Side-chain edits in a minibinder against FK506-binding protein 1

The target is FK506-binding protein 1, with the sequence: MGVTVENISAGDGKTFPQPGDSVTIHYVGTLLDGSKFDSSRDRGTPFVCRIGQGQVIRGWDEGVPQLSIGQKANLICTPDYAYGARGFPPVIPPNSTLKFEVELLKIN

The starting binder is: MVEEIRSGLEEARRNLRNPIARPLMEKLKGGIRKEVEDEGLKEEFLEELEEIIEEFEEVQAARNQ

Backbone model:
């Protein structure tokens, strides 16, 4: 239940976000069927947010702190850790598991 | 389609503090605009979403200071 972190390529293995940190991330979000619903890479601008404080979906708040700087990983977020039974219609259907390929570029 | 759009507006309101929802709001706006252009959807839905997005951006700006 929750979020699963599948490593794609290693980070530095030692510098991890703490609750309240600002993180800079590139990500590609897909539904499990492979349909892309969002991509910071397509926009050409990394995404910046505070982590661990409920400002983003729970799958990121719990998954991103498991990444070290430079790491690429898939975050597989169950609906409870994403947009739940409501989804975000019509973009995210109800009860969607979301996959985010994230790259942690920078902390603070 | 109308019910789905209403649900999307409701979800947009639940995510005013969630910056990763911005691209989802923009996709919803594009979809609503297309439906308004096809004359099957009232412009009020687009106006409502634009108000939600304004509030979202005010919330985001306040948090980034």
């Amino acid at each position: 239940m929750g979020v699963t972190v599948e490593n794609i390529s290693a980070g530095d293995g030692k510098t991890f976000p703490q609750p309240g940190d600002s993180v800079t991330i590139h990500y590609v979000g897909t539904l499990l069927d492979g349909s892309k619903f969002d991509s910071s890479r397509d926009r050409g601008t990394p995404f910046v947010c505070r982590i661990g404080q409920g400002q983003v979906i729970r799958g990121w708040d719990e998954g991103v702190p498991q990444l070290s700087i430079g790491q690429k990983a898939n975050l597989i977020c169950t609906p409870d850790y994403a947009y739940g039974a409501r989804g975000f219609p019509p973009v995210i259907p109800p009860n969607s598991t979301l996959k985010f390929e994230v790259e942690l570029l920078k902390i603070n | 389609m109308v019910e789905e759009i209403r649900s999307g507006l409701e979800e947009a309101r639940r995510n005013l503090r969630n910056p990763i929802a911005r691209p989802l709001m923009e996709k919803l706006k594009g979809g609503i605009r297309k439906e308004v252009e096809d004359e099957g959807l009232k412009e009020e839905f687009l106006e409502e979403l634009e108000e939600i997005i304004e509030e979202f951006e005010e919330v985001q700006a306040a948090r980034n200071q």

All structures and binding effects here are model predictions, so experiments might show something different.

The first mutant carries Pro19→Leu/Lys27→Phe in the binder's second helix. In the starting design, our initial baseline, Pro19 rests on target Phe47, and Lys27 lies against target Phe37 and Val91. The pair is predicted to be strongly deleterious. No reliable bound arrangement emerges, so contacts cannot tell us which edit is responsible.

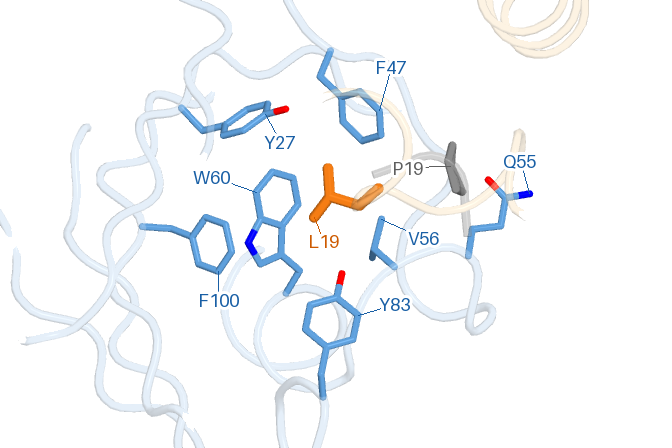
Pro19→Leu near target Phe47 and Val56, with the old side chain in gray, the new one in orange and target residues in blue. Here and below, any dashes link polar atoms that lie close in one sampled model; the text counts only contacts that most of the models share.

Next comes Ser7→Thr/Ile20→Leu. Ser7, in the first helix, touches target Pro89, while Ile20, in the second, sits among target Tyr27, Phe47 and Trp60. The modelled interface improves greatly, and this mutant becomes the baseline. Thr7 still touches Pro89, and Leu20 keeps the aromatic contacts while adding target Val56. Leucine branches farther from the backbone than isoleucine, which may suit this hydrophobic pocket, though the pair alone cannot assign credit.

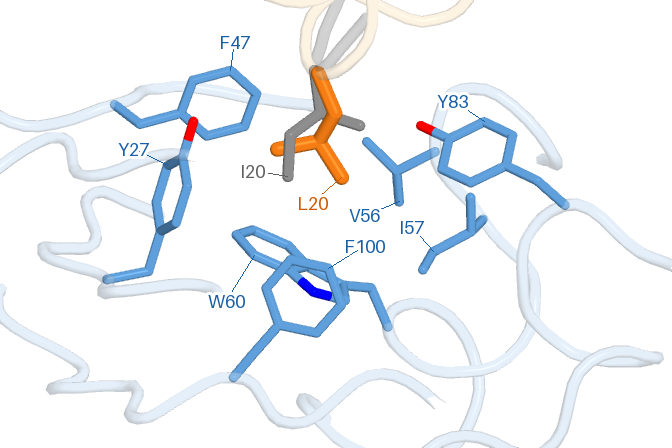
Ile20→Leu among target Tyr27, Phe47, Val56 and Trp60.

Gly8→Ile/Asn18→Lys changes a first-helix glycine that grazes target Phe88 and Pro89, and a loop asparagine that hydrogen-bonds to target Tyr83. This mutant is predicted to bind much more weakly and is set aside. Its placement is uncertain, but crowding at position 8 and loss of the hydrogen bond are both plausible causes.

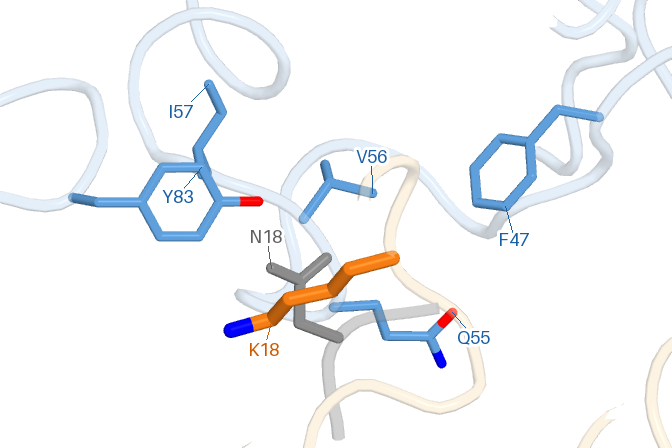
Asn18→Lys near target Val56, Ile57 and Tyr83.

In Thr7→Ser/Leu20→Val, the outgoing threonine touches target Pro89 and the leucine fills the aromatic pocket. The edits are expected to reduce affinity sharply, so the baseline stands. No convincing complex forms in the model. Valine is shorter than leucine and may fail to reach the pocket's walls.

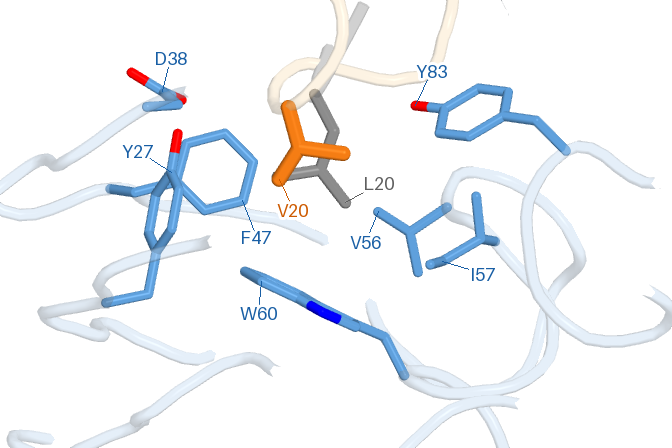
Leu20→Val among target Tyr27, Phe47, Val56 and Trp60.

Glu10→His/Ala12→Arg changes two residues in the binder's first helix. Glu10 has no lasting target contact, and Ala12 only brushes target Phe88. Together the edits are predicted to destabilize the complex severely, and neither is kept. With no dependable structure, the cause is unclear, although arginine may be too large for the space beside Phe88.

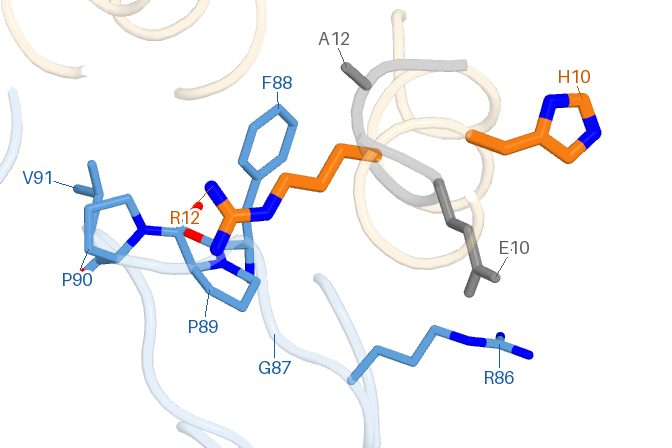
Glu10→His/Ala12→Arg, laid onto the baseline's pose, near target Arg86, Phe88 and Pro89.

Glu4→Ile/Leu20→Trp replaces a first-helix glutamate lying against target Pro89, along with the pocket leucine. The modelled interface deteriorates markedly, leaving the baseline unchanged. Ile4 touches target Pro90. Trp20 meets target Val56, Ile57 and Tyr83, with a backbone hydrogen bond to Tyr83, but lacks leucine's contacts with Tyr27, Phe47 and Trp60. Binder Asn18 loses its hydrogen bond and Pro19 its packing, suggesting that the large ring fits the pocket poorly and displaces its neighbors.

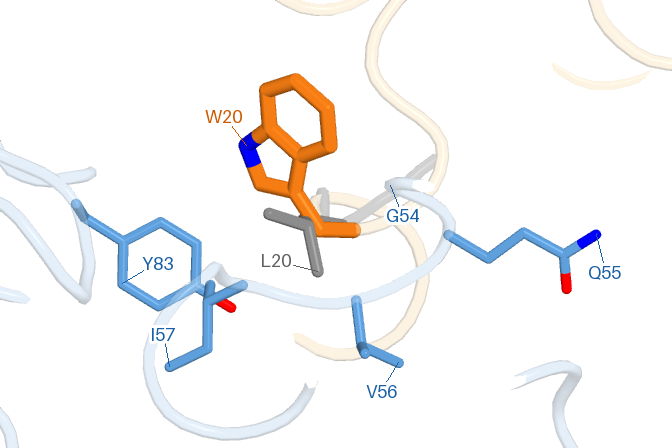
Leu20→Trp near target Val56, Ile57 and Tyr83, with the old binder laid onto the new pose.

Thr7→Ser alone removes a methyl group from a residue touching target Pro89. It is predicted to be beneficial and joins the baseline. Ser7 keeps that contact while others shift around the rim, and these shifts offer no clear explanation. The mutant does clarify two earlier pairs. It differs from the start only by Ile20→Leu, so leucine accounts for the earlier predicted gain. It also differs from the valine mutant only at position 20, so valine accounts for that loss.

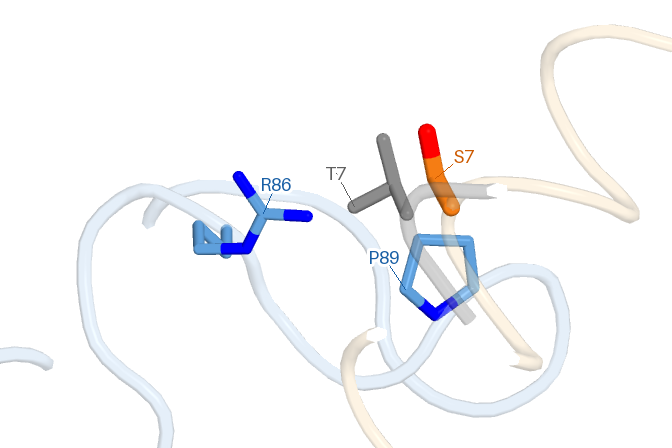
Thr7→Ser beside target Arg86 and Pro89.

Arg63→Leu lies in the third helix, where the arginine rests against target Gln55. The edit is expected to enhance affinity and is carried forward. Leu63 makes only glancing contact with Gln55, and binder Lys27 loses target Phe37, so added packing does not explain the result. Removing a positive charge or a flexible side chain at the edge might help.

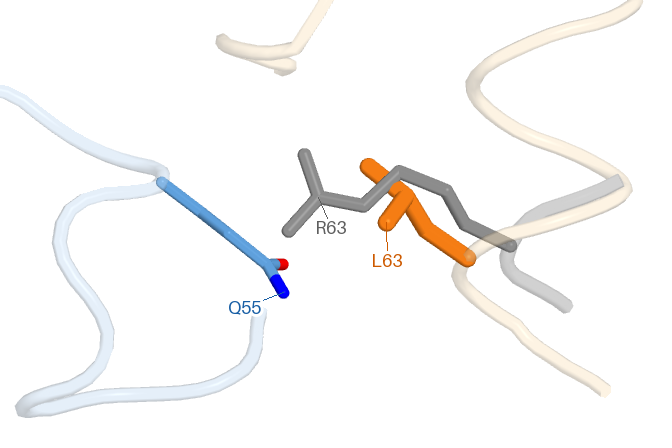
Arg63→Leu beside target Gln55.

Met25→Ser/Leu63→Tyr alters two marginal contacts, those of second-helix Met25 with target Phe88 and of Leu63 with target Gln55. Much weaker binding is predicted, and both edits are dropped. The binder cannot be placed with confidence. Methionine may help hold the binder's helices together, but an effect of tyrosine cannot be excluded.

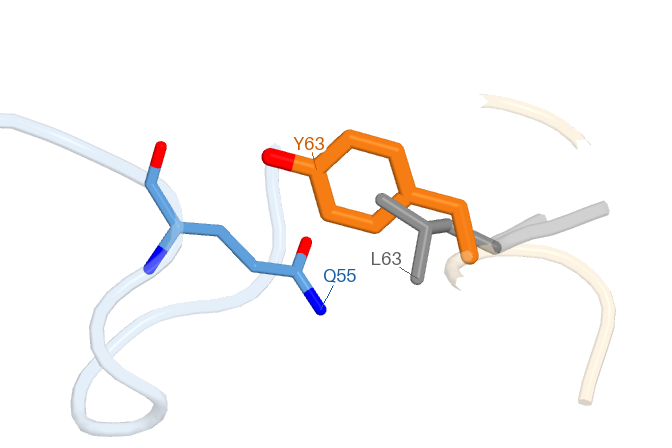
Leu63→Tyr, laid onto the baseline's pose, beside target Gln55.

Arg17→Met/Leu20→Lys changes a loop arginine that skims target Gln55 and the leucine in the aromatic pocket. The combination is predicted to be highly deleterious and is not retained. It yields no trustworthy contacts. Burying lysine's charge among hydrophobic side chains is a likely cost, though the two edits are not tested separately.

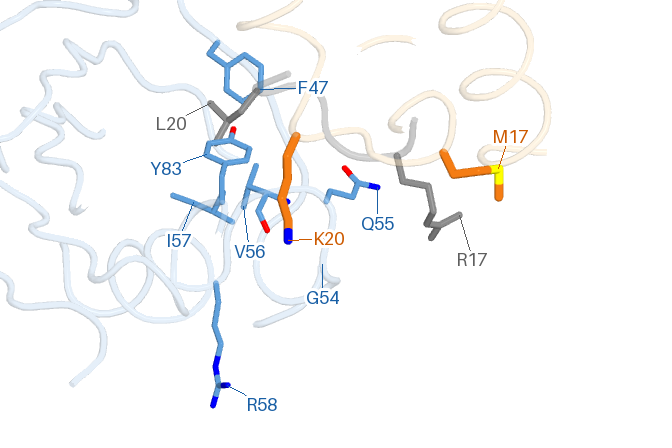
Arg17→Met/Leu20→Lys near target Phe47, Gln55, Val56 and Tyr83.

With Asn18→Phe/Met25→Ile, the binder exchanges the asparagine that hydrogen-bonds to target Tyr83 and the methionine at the edge of target Phe88. Affinity is expected to fall steeply, so the baseline holds. The bound geometry is unresolved. Phenylalanine cannot reproduce asparagine's side-chain hydrogen bonding, and beta-branched isoleucine may suit the helix less well than methionine.

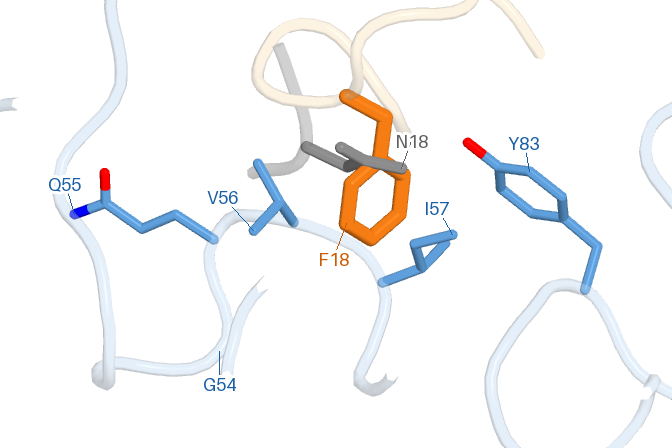
Asn18→Phe near target Gln55, Val56, Ile57 and Tyr83.

Leu20→Asn replaces the side chain touching target Tyr27, Phe47, Val56 and Trp60 with a polar one of similar size. The modelled interface deteriorates greatly, and leucine stays. Of those partners, Asn20 retains only Phe47. Size alone appears insufficient: an amide gives up favorable interactions with water on entering a pocket, and probably gets little back here.

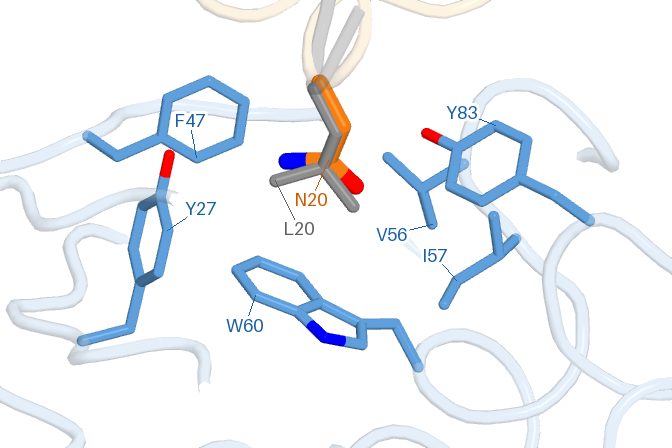
Leu20→Asn among target Tyr27, Phe47, Val56 and Trp60.

Gly8→Leu adds a side chain where the first helix just reaches target Phe88 and Pro89. It is predicted to destabilize the complex strongly and is discarded. No well-defined binding mode remains. As may also be true for isoleucine earlier, there seems to be no room for bulk here. A residue with little contact can still matter by being small.

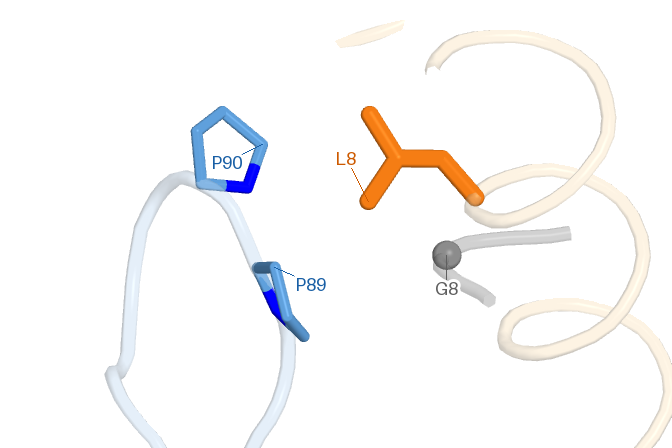
Gly8→Leu beside target Pro89 and Pro90.

Asn18→Lys/Ala21→Leu revisits the asparagine bonded to target Tyr83 and enlarges a second-helix alanine that sits against target Phe88. This mutant is predicted to bind far more weakly, and the baseline is kept. Its contacts cannot be read reliably. Every mutant replacing Asn18 fares poorly, which suggests the hydrogen bond matters, but each carries a second edit, and here leucine could crowd Phe88.

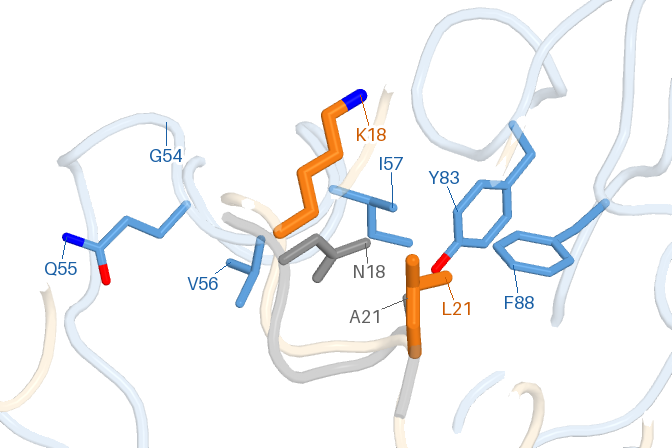
Asn18→Lys/Ala21→Leu, laid onto the baseline's pose, near target Tyr83 and Phe88.

Pro19→Tyr changes the start of the second helix, where proline nestles against target Phe47 and Val56. A large reduction in affinity is expected, so proline remains. As with the earlier mutant bearing leucine here, the model finds no settled complex. Proline's compact ring restricts the backbone and may position binder Leu20 for the pocket.

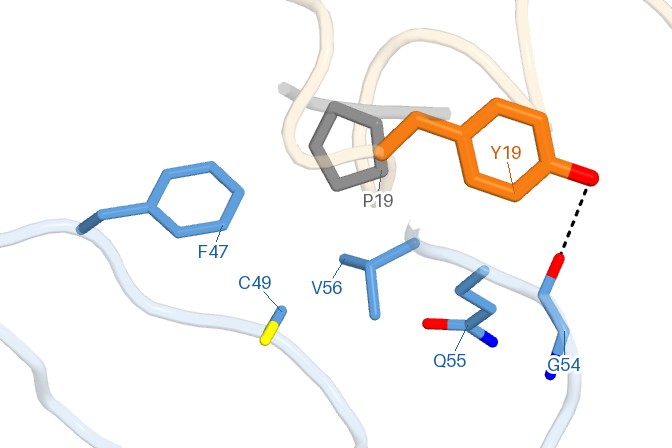
Pro19→Tyr near target Phe47, Gln55 and Val56.

Glu11→Ala/Gly31→Ala edits a first-helix glutamate lying along target Arg86, Gly87 and Phe88, and a second-helix glycine with no persistent target contact. The pair is predicted to stabilize the complex and enters the baseline. Ala11 keeps only Phe88, Ala31 lightly meets target Pro90, and binder Asn15 gains contact with target Tyr83. Alanine favors helices, especially compared with glycine, so a steadier fold may contribute, but neither edit can be credited alone.

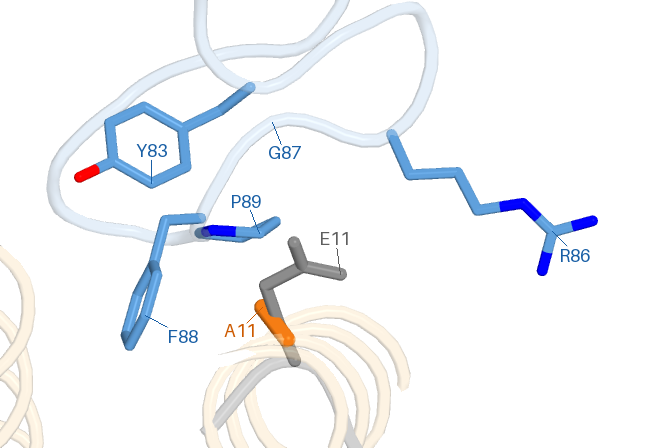
Glu11→Ala near target Arg86, Gly87 and Phe88.

The best design overall carries Glu11→Ala/Ile20→Leu/Gly31→Ala/Arg63→Leu and is predicted to bind much more tightly than the start, with a confidently modelled interface. Its sequence is: MVEEIRSGLEAARRNLRNPLARPLMEKLKGAIRKEVEDEGLKEEFLEELEEIIEEFEEVQAALNQ

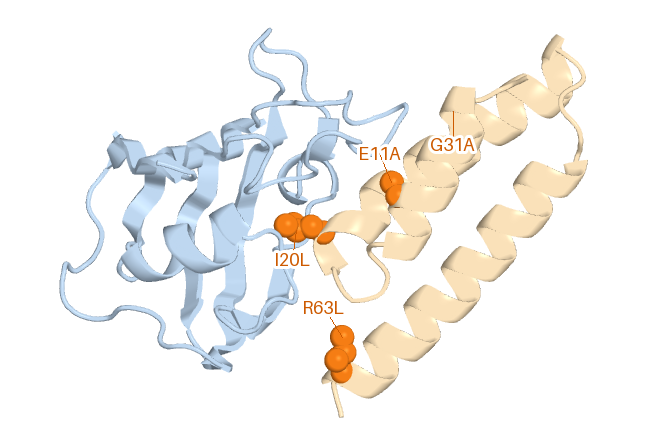
The final complex, with the target in pale blue, the binder in pale orange and side chains that differ from the start as orange spheres.

Against this target, the predictions favor leucine at binder position 20, seated among target Tyr27, Phe47, Val56 and Trp60. Isoleucine, valine and asparagine do much worse there, as do the paired mutants containing tryptophan or lysine. Beside it, they favor Pro19 against target Phe47 and Val56 and, less certainly, Asn18 hydrogen-bonded to target Tyr83. Binder Leu24, never edited, supplies further hydrophobic contact with target Tyr83, Phe88, Val91 and Ile92.

Along the target loop bearing Phe88, Pro89 and Pro90, the predictions favor small binder residues: Ser7, Gly8 and, as a pair, Ala11 and Ala31. At the edge near target Gln55, leucine is preferred to arginine at binder position 63. The edits to avoid are those that add bulk at binder positions 8 or 19 or put a polar side chain in the pocket, and probably those that remove the hydrogen bond to target Tyr83.